# Mutating a minibinder against a bacterial nucleotidyltransferase

The target is a bacterial nucleotidyltransferase: MSNDIRWQQRFFNYQKALKQLKAGVDLSAQRELSLLEKQGIIQAFEYTHELAWKTMKDFLDYKGSTEQIYGSKDATRQAFLMGLIAHGEDWMRMILSRNLTSHTYDEKTVEEIVNEVLGNYSFRFEELEQKLSTLLKEESL

The starting minibinder: MSSSSSSEFFREVLAALLAASNVVSSEEAEEYVATLRTQMSLIEAMLEDAKNSKDEEDILEDVEAAKKRHERRGRRVAKMIEKKARNQ

Here is the predicted structure of the unmutated complex.
Amino acid sequence: MSNDIRWQQRFFNYQKALKQLKAGVDLSAQRELSLLEKQGIIQAFEYTHELAWKTMKDFLDYKGSTEQIYGSKDATRQAFLMGLIAHGEDWMRMILSRNLTSHTYDEKTVEEIVNEVLGNYSFRFEELEQKLSTLLKEESL
Amino acid sequence: MSSSSSSEFFREVLAALLAASNVVSSEEAEEYVATLRTQMSLIEAMLEDAKNSKDEEDILEDVEAAKKRHERRGRRVAKMIEKKARNQ
């Protein structure tokens, strides 16, 4: 599975990160998560989101986007406008949640972010994975 | 010998969590550190893929930044648990 296309290389790492996040989501469906398991969800979310927006940036660059992408907000906006993602408000809320994890670790904030990851953001990541998988198959044809 | 700060990082976090036995069990502490190791392995795998790529230098910067953020978060979690243990 070696290739030289940057968005595809990063997409493979995105898929690996999402698999780990989904393992945590699956666990939450079986039982209540411990304090440390919730912290693990937060860390998996951060890494998955970083790979998501950087993959979106790499894809947009590959398709010849002329707009500069200065960060996750720009990448998210342009990905939404191109139809790479839906639910733009959920993706923008992810950015706010990501910033909160950088500044506070109190139990109430952790609980709120974990609930959003488990009930919302994980589905947005799966939707992106499915979309990019389809686009990957189109490139190999 | 310990030029790899990652080994020291995992031991540091585990030791802090084990010292907070009134807040987290040893099984929870070891499971959390195992999660950190798996995530570090994913980050490091990005560099291995990049060694066959002309974009290696950019990816190396991304990997090093991601490793630093990952370690910083693990240490902050450990400090939060230690603080919680003192307040019990």
């Amino acid at each position: 599975m070696s290739n030289d296309i940057r968005w595809q290389q990063r997409f493979f790492n995105y898929q690996k990160a999402l698999k780990q996040l989904k393992a945590g989501v699956d666990l939450s469906a079986q039982r209540e998560l411990s304090l440390l398991e919730k912290q693990g969800i937060i860390q998996a979310f951060e890494y998955t989101h970083e790979l998501a927006w950087k993959t979106m940036k790499d894809f947009l660059d590959y398709k010849g986007s002329t707009e500069q992408i200065y960060g996750s907000k720009d990448a998210t906006r342009q990905a939404f406008l191109m139809g790479l993602i839906a639910h733009g408000e959920d993706w923008m809320r992810m950015i706010l949640s990501r910033n909160l994890t950088s500044h506070t670790y109190d139990e109430k904030t952790v609980e709120e972010i974990v609930n959003e990851v488990l009930g919302n953001y994980s589905f947005r990541f799966e939707e992106l994975e499915q979309k990019l998988s389809t686009l990957l198959k189109e490139e190999s044809l | 010998m310990s030029s790899s700060s990652s080994s020291e990082f995992f031991r540091e976090v585990l030791a802090a969590l084990l010292a907070a036995s009134n807040v987290v069990s040893s099984e929870e502490a070891e499971e959390y550190v195992a999660t950190l190791r798996t995530q570090m392995s994913l980050i490091e795998a990005m560099l291995e893929d990049a060694k066959n790529s002309k974009d290696e230098e950019d990816i190396l910067e991304d990997v090093e930044a991601a490793k630093k953020r990952h370690e910083r978060r693990g240490r902050r979690v450990a400090k939060m648990i230690e603080k919680k243990a003192r307040n019990q």

All structures and binding changes described here are a model's predictions, not measurements.

Variant 1. The starting design is the first reference for comparison. Leu42→Trp enlarges a residue in the binder's second helix that rests against target Lys16, Ala17 and Tyr47. Predicted binding is weaker, and leucine stays. Tryptophan keeps those neighbours and also reaches target Asn13, while binder Asp62 gains packing against target Lys54. The contacts do not explain the loss, though the bulky ring may fit less comfortably.

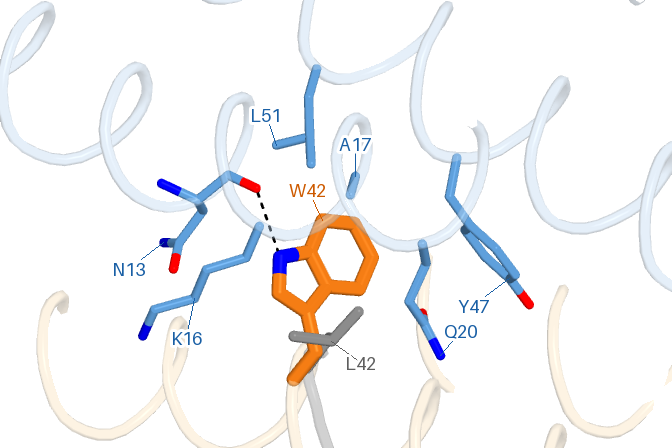
Leu42→Trp, with the old side chain in gray, the new one in orange, and target residues including Asn13, Lys16, Ala17 and Tyr47 in blue. Here and below, any dashes link polar atoms that lie close in one sampled model; the text goes by what most predictions agree on, which may be fewer bonds.

Variant 2. Ile43→Val shortens a second-helix residue that lies against target Tyr47 and hydrogen-bonds to it through the binder backbone. The mutation is expected to hurt and is dropped. Valine still touches the tyrosine, but the hydrogen bond is gone. Removing a methylene group may be enough to change how the helix sits against the ring.

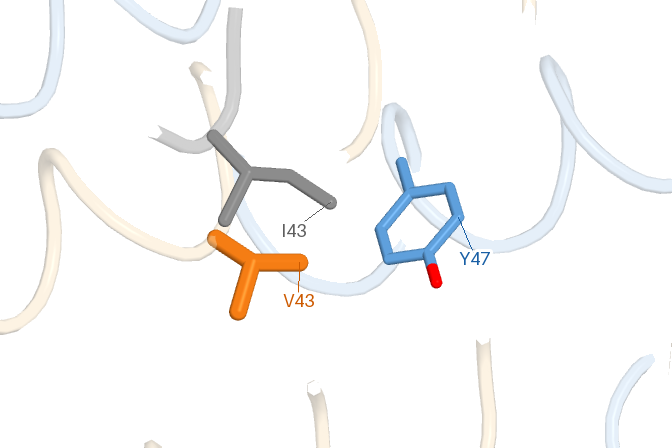
Ile43→Val beside target Tyr47.

Variant 3. Asp62→Asn, in the third helix, neutralizes a side chain that forms salt bridges with target Arg10 and Lys54. By the model, this variant is less likely to bind, so aspartate remains. The binder can no longer be placed reliably on the target. Since asparagine has nearly the same shape as aspartate, the negative charge is probably what suits this basic patch.

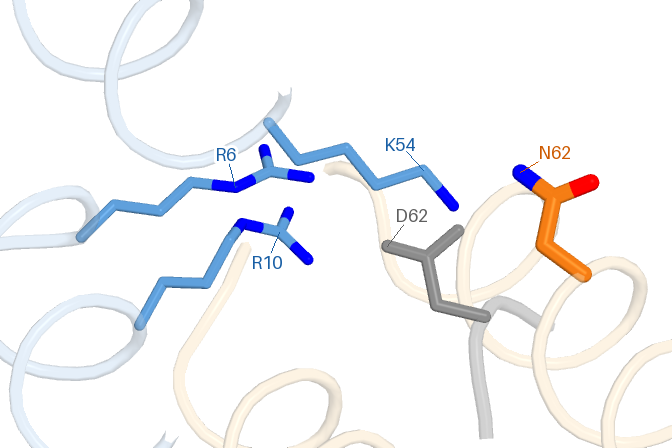
Asp62→Asn with target Arg6, Arg10 and Lys54.

Variant 4. Arg69→Ala truncates a third-helix residue that pairs with target Glu50 but also lies near the target's positively charged Lys54 and Arg98. Predicted binding is about the same, and the reference is unchanged. Alanine makes no lasting contact with the target. The lost attraction and the relieved repulsion may roughly cancel, so a salt bridge is best judged together with the charges around it.

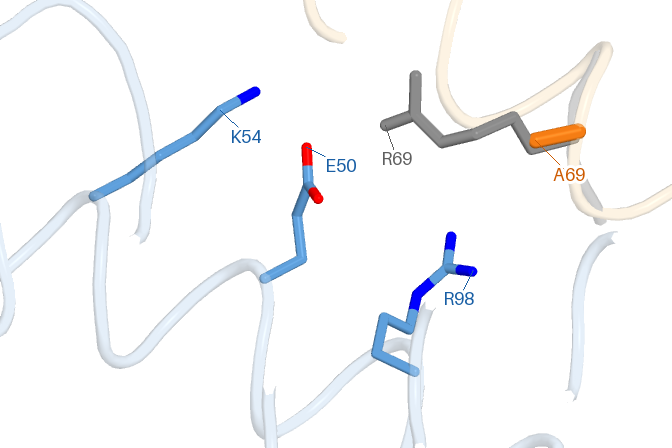
Arg69→Ala with target Glu50, Lys54 and Arg98.

Variant 5. Ala20→Ser in a loop accompanies Glu56→Arg, Asp58→Glu and Val63→Pro in the third helix. Asp58 grazes target Arg6, while the other original residues have no persistent partner on the target. The variant is expected to be a much weaker binder and is discarded. Its bound arrangement is uncertain. Proline, which lacks the amide hydrogen that a helix relies on, is a plausible cause, although its effect is not isolated.

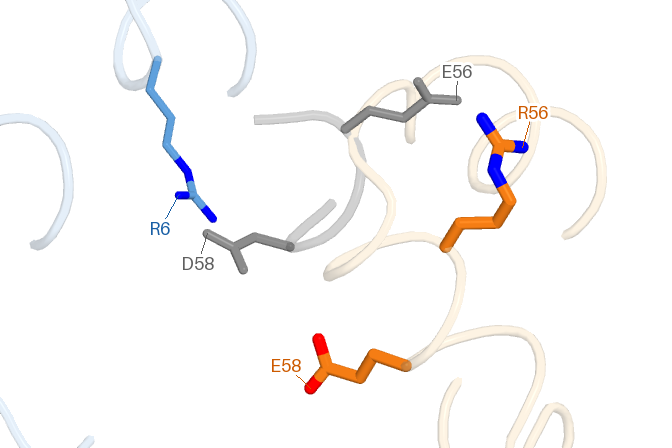
Asp58→Glu and Glu56→Arg, overlaid on the reference pose, with target Arg6.

Variant 6. This variant combines Leu17→Ile, Glu28→Arg, Leu36→Ile and Arg69→Glu. Binder Leu17, in the first helix, rests on target Leu36. In the second helix, binder Glu28 brushes target Ser34 and Leu36, and the binder's own Leu36 brushes target Gln43. Arg69 pairs with target Glu50. The set is predicted to weaken binding and is not kept. No dependable complex emerges. Altered packing at position 17 or repulsion between binder Glu69 and target Glu50 could contribute.

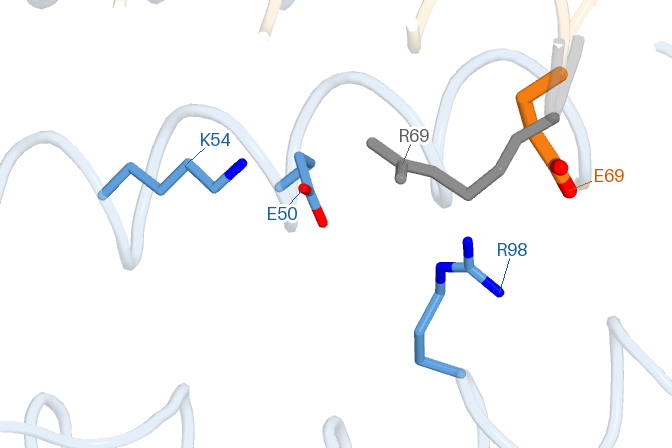
Arg69→Glu with target Glu50, Lys54 and Arg98.

Variant 7. Val24→Tyr puts an aromatic ring at a binder loop position that touches target Leu36. Predicted binding weakens, so valine is retained. The model cannot settle on where this variant sits. A compact aliphatic group may suit the space beside the target leucine better than a long ring with a polar tip.

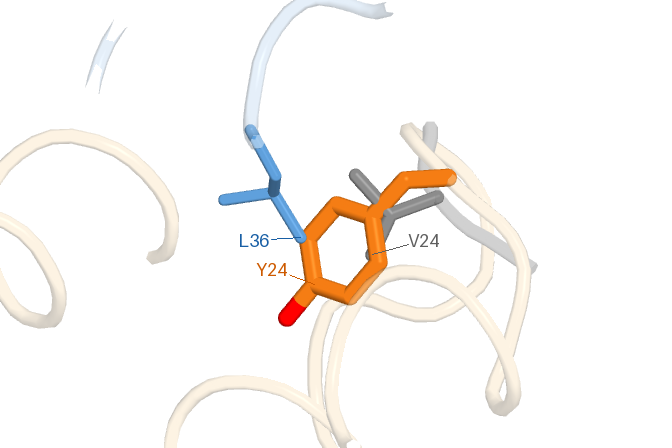
Val24→Tyr beside target Leu36.

Variant 8. Leu17→Trp, Ile43→Val, Ser53→Tyr and Asp58→Glu are made together. Leu17 and Ile43 lie against target Leu36 and Tyr47, respectively, while loop residue Ser53 just reaches target Gln9 and Asp58 grazes target Arg6. The combination is expected to hurt greatly and is set aside. Its contacts cannot be assigned with confidence. Ile43→Val is already unfavorable alone, and the added aromatic bulk may compound the loss.

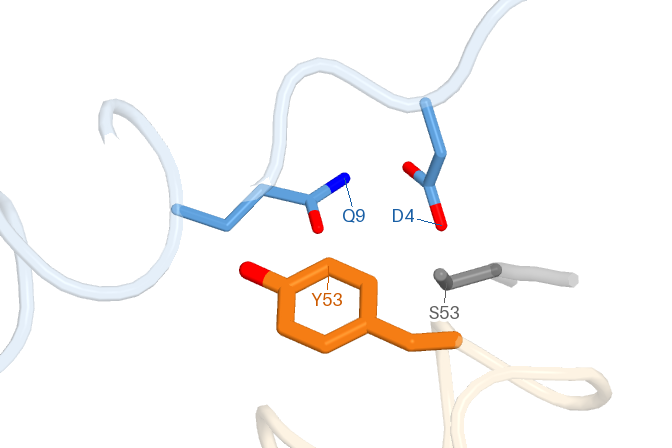
Ser53→Tyr with target Asp4 and Gln9.

Variant 9. Gln39→Ala trims a residue in the binder's second helix that lies against target Gln43. The result is expected to be a weaker binder, and glutamine stays. Alanine loses that contact and only skims target Gln20. The longer side chain probably fills space at the interface that a methyl group leaves empty.

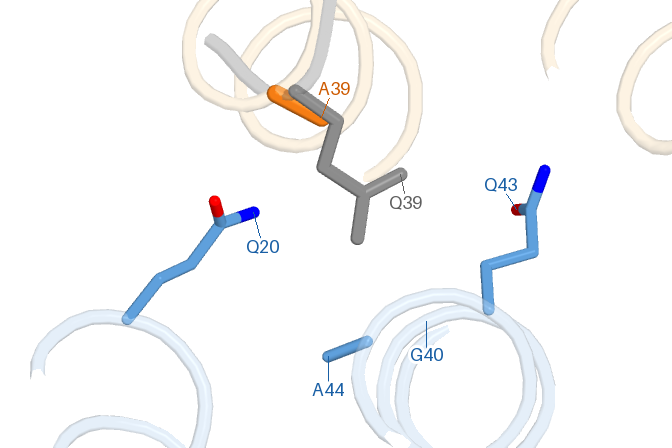
Binder Gln39→Ala with target Gln20, Gly40, Gln43 and Ala44.

Variant 10. Leu17→Val shortens the first-helix residue that meets target Leu36. Predicted binding is much weaker, and the mutation is dropped. The model finds no convincing placement for the binder. Hydrophobicity alone seems insufficient here: valine has less reach, branches next to the backbone and favors helices less than leucine does, any of which could disturb local packing.

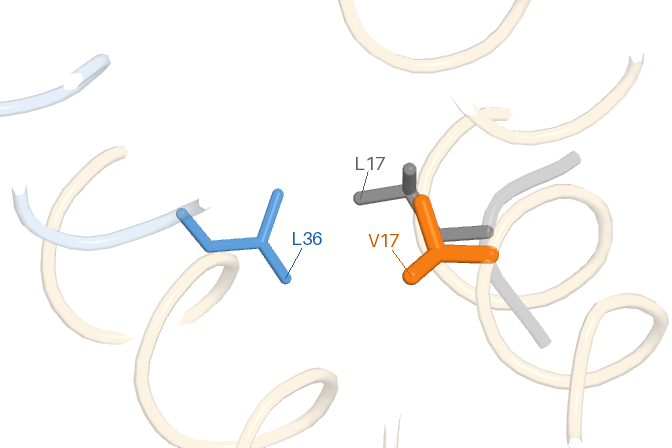
Leu17→Val beside target Leu36.

Variant 11. Arg76→Trp replaces a third-helix residue that leans on target Tyr105 and hydrogen-bonds to the backbone of target Ser102. The variant is about as likely to bind, by the model, and arginine remains. Tryptophan gives up the hydrogen bond but keeps the tyrosine contact. Either that bond contributes little, or the broad aromatic surface makes up for it.

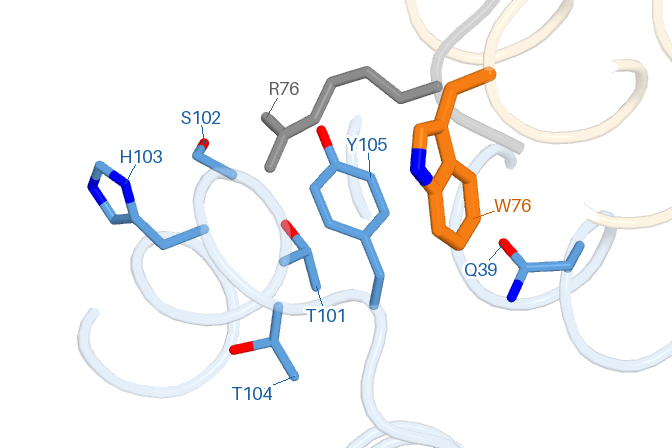
Arg76→Trp with target residues including Ser102 and Tyr105.

Variant 12. The mutations are Leu17→Glu, Gln39→Ala, Ile43→Asp and Ala45→Asn. The first three original residues contact target Leu36, Gln43 and Tyr47, respectively, and Ala45 in the second helix lightly touches target Lys16. Together they are predicted to weaken binding sharply, and none is kept. The complex is too uncertain to interpret. Placing carboxylates at hydrophobic contacts probably carries a desolvation cost, on top of the loss seen with Gln39→Ala alone.

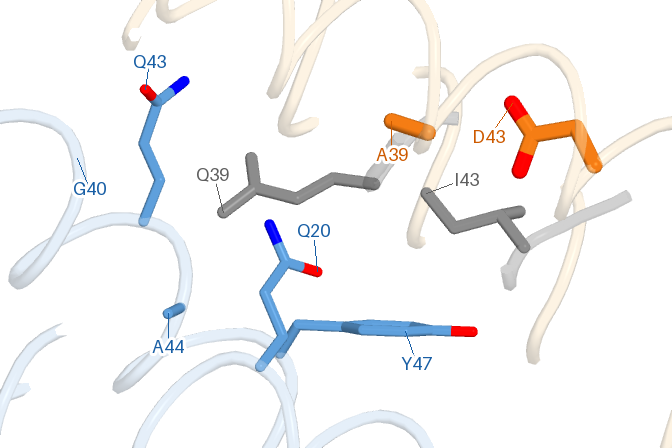
Binder Gln39→Ala and Ile43→Asp, overlaid on the reference pose, with target residues including Gln20, Gln43 and Tyr47.

Variant 13. Leu17→Lys, Glu28→Tyr, Leu42→Ile and Arg69→Gln span all three helices. Leu17 and, more faintly, Glu28 touch target Leu36; Leu42 meets target Lys16, Ala17 and Tyr47; and Arg69 pairs with target Glu50. By the model, the variant is far less likely to bind, and the reference stands. No reliable binding geometry is found. Given the result for Leu17→Val, losing that leucine is a reasonable suspect, but the other mutations may share responsibility.

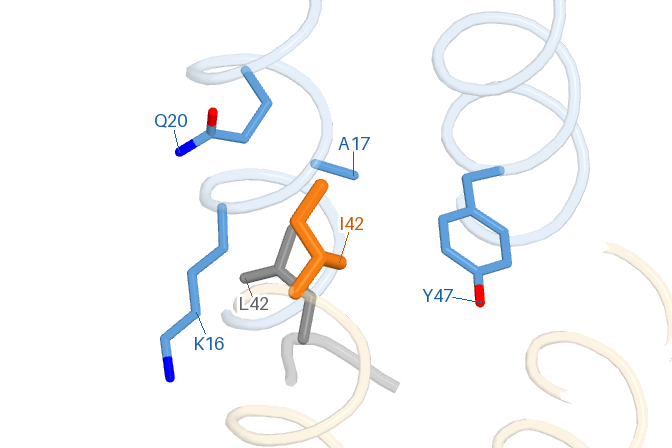
Leu42→Ile with target Lys16, Ala17, Gln20 and Tyr47.

Variant 14. Met46→His changes a second-helix residue that sits against target Asn13, Tyr47 and Leu51. Predicted binding is much stronger, and this variant becomes the reference. Histidine lies against target Arg10 and Asn13. Elsewhere, binder Asp49 gains a salt bridge to target Lys16, Asp58 settles against target Arg6, and Ala66 meets target Tyr47. That tyrosine loses its packing with Leu42 and its hydrogen bond to the Ile43 backbone. The compact polar ring may suit the Arg10 and Asn13 surface better than methionine, letting the helices shift and bring acidic side chains closer to basic partners.

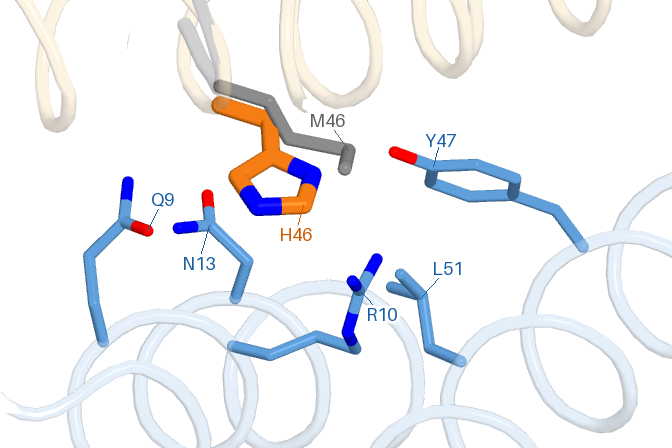
Met46→His with target Gln9, Arg10, Asn13, Tyr47 and Leu51.

Variant 15. Ile43→Trp, Asp62→Trp, Arg69→Tyr and Val77→Tyr add aromatic rings to the His46 reference. Ile43 touches target Tyr47, Asp62 pairs with target Arg10 and Lys54, Arg69 pairs with target Glu50, and third-helix Val77 rests on target Gln39. This is expected to be a far weaker binder and is discarded. Its position on the target is unresolved. Crowding is a likely cause, along with removal of the Asp62 charge that appears to matter in variant 3.

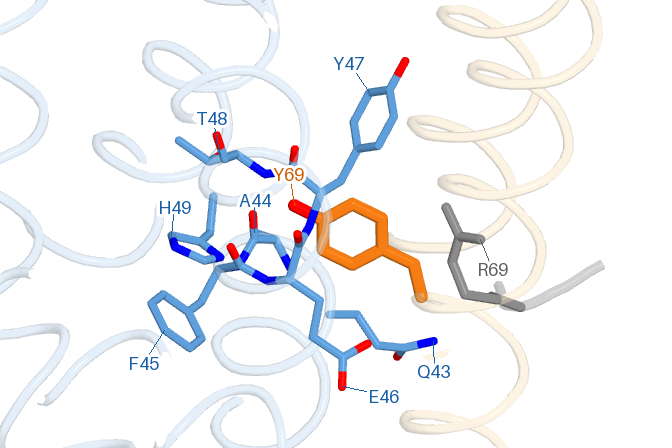
Arg69→Tyr, overlaid on the reference pose, with target residues including Gln43, Glu46 and Tyr47.

Variant 16. Val24→Pro, Ala50→Glu, Asp55→Tyr and Arg73→Leu are introduced together. Val24 touches target Leu36, and second-helix Ala50 grazes target Gln9. In the third helix, Asp55 pairs with target Arg6, while Arg73 lies along target Ile42 and Gln43, forms a salt bridge with Glu46 and hydrogen-bonds to the Thr101 backbone. The set is expected to hurt and is not adopted. Pro24 keeps its contact, Glu50 of the binder hydrogen-bonds to target Gln9, and Tyr55 does so to the backbone of target Asp4. Tyr55 and Leu73 still pack against the target, but the salt bridges at these positions and the bond to Thr101 disappear, which may outweigh the gains.

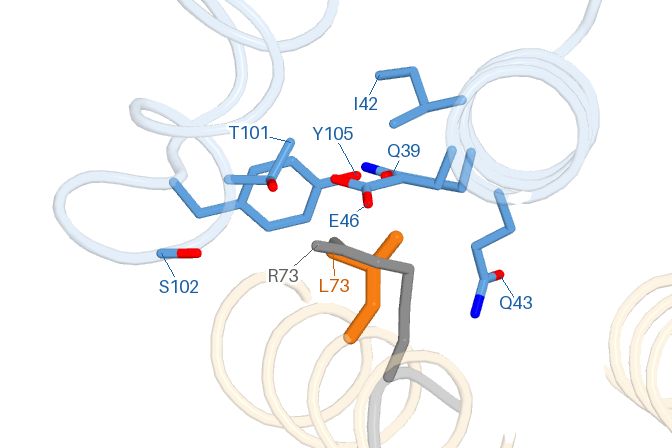
Arg73→Leu with target residues including Gln43, Glu46, Thr101 and Tyr105.

Variant 17. This variant carries Leu42→Val, Asp49→Glu, Ala66→Arg and Ile81→Val. In the reference, Leu42 meets target Lys16 and Gln20, and Asp49 bonds to target Asn13 and Lys16. On the third helix, Ala66 touches target Tyr47, and Ile81 touches target Leu35 and Leu36. Predicted binding is far weaker, so the mutations are dropped. The model offers no trustworthy complex. Arginine may be too large for alanine's place beside the tyrosine, and the valines may leave gaps, but these effects cannot be separated.

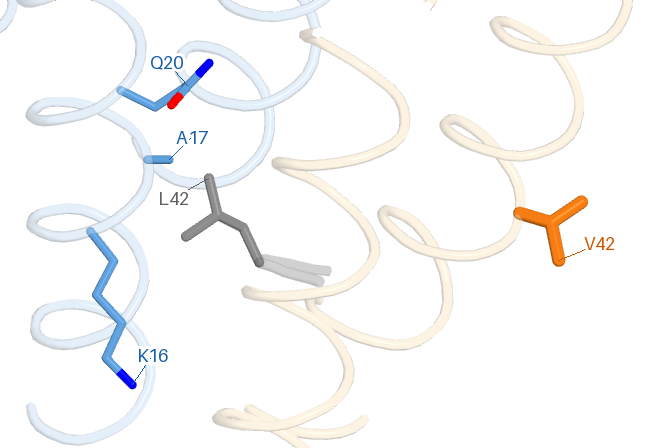
Leu42→Val, overlaid on the reference pose, with target Lys16, Ala17 and Gln20.

Variant 18. Glu31→Val, Thr35→Met and Thr38→Ser in the second helix join Gly74→Ser in the third. Glu31 sits near the like charge of target Glu37. The others make only glancing contact: Thr35 with target Gln20 and Gly40, Thr38 with Gln20, and Gly74 with target Gln43. The combination is predicted to strengthen binding and becomes the reference. Val31 and Met35 now pack against target Glu37, and Met35 also covers Gly40. Ser38 hydrogen-bonds to target Gln20, and Ser74 to target Gln43. Relieved repulsion, closer packing and new hydrogen bonds plausibly outweigh lost contacts with target Leu35 and Ser102, though no single mutation can be credited.

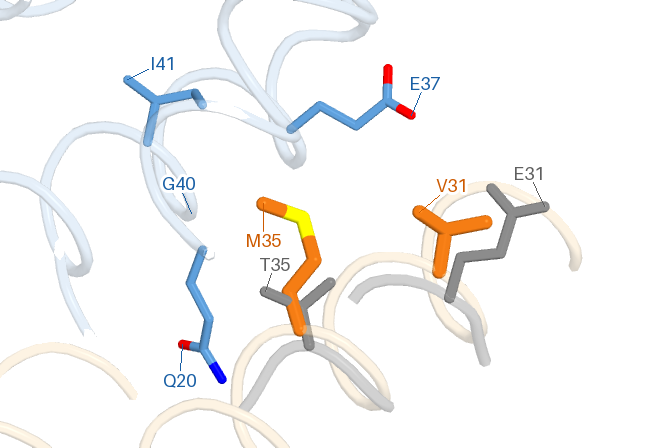
Thr35→Met and Glu31→Val with target Gln20, Glu37, Gly40 and Ile41.

The best design overall is variant 18, which carries Glu31→Val, Thr35→Met, Thr38→Ser, Met46→His and Gly74→Ser. It is expected to be a much stronger binder than the starting design, and its interface is modelled with confidence.

Its sequence: MSSSSSSEFFREVLAALLAASNVVSSEEAEVYVAMLRSQMSLIEAHLEDAKNSKDEEDILEDVEAAKKRHERRSRRVAKMIEKKARNQ

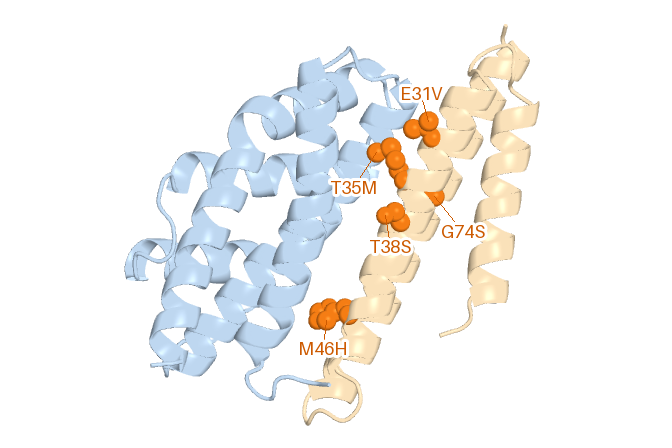
The final complex, with the target in pale blue, the binder in pale orange, and side chains that differ from the start as orange spheres.

The predictions favor a binder that meets the target's hydrophobic residues with closely fitted aliphatic side chains. Binder Leu17, Val24 and Ile81 gather around target Leu36, while Leu42, Ile43 and Ala66 surround target Tyr47. Size appears to matter in both directions, since shortening Leu17 or Ile43 and enlarging Val24 or Leu42 each weaken predicted binding.

Opposite the target's basic patch of Arg6, Arg10, Lys16 and Lys54, the favored design places aspartates at positions 49, 55, 58 and 62, with the most direct evidence for Asp62. Histidine at position 46, beside target Asn13, gives the only predicted gain traceable to one mutation. Binder Gln39 is preferred over alanine against target Gln43. As a group, nonpolar residues at 31 and 35 near target Glu37 and small hydrogen-bonding residues at 38 and 74 are also favored.

Binder positions 69 and 76 each tolerate the substitution tested alone. Elsewhere, the predictions argue against replacing Leu17 or neutralizing Asp62. Less directly, the combined mutations caution against proline within a helix, charge or extra bulk at snug hydrophobic contacts, and giving up the polar contacts of Asp55 and Arg73.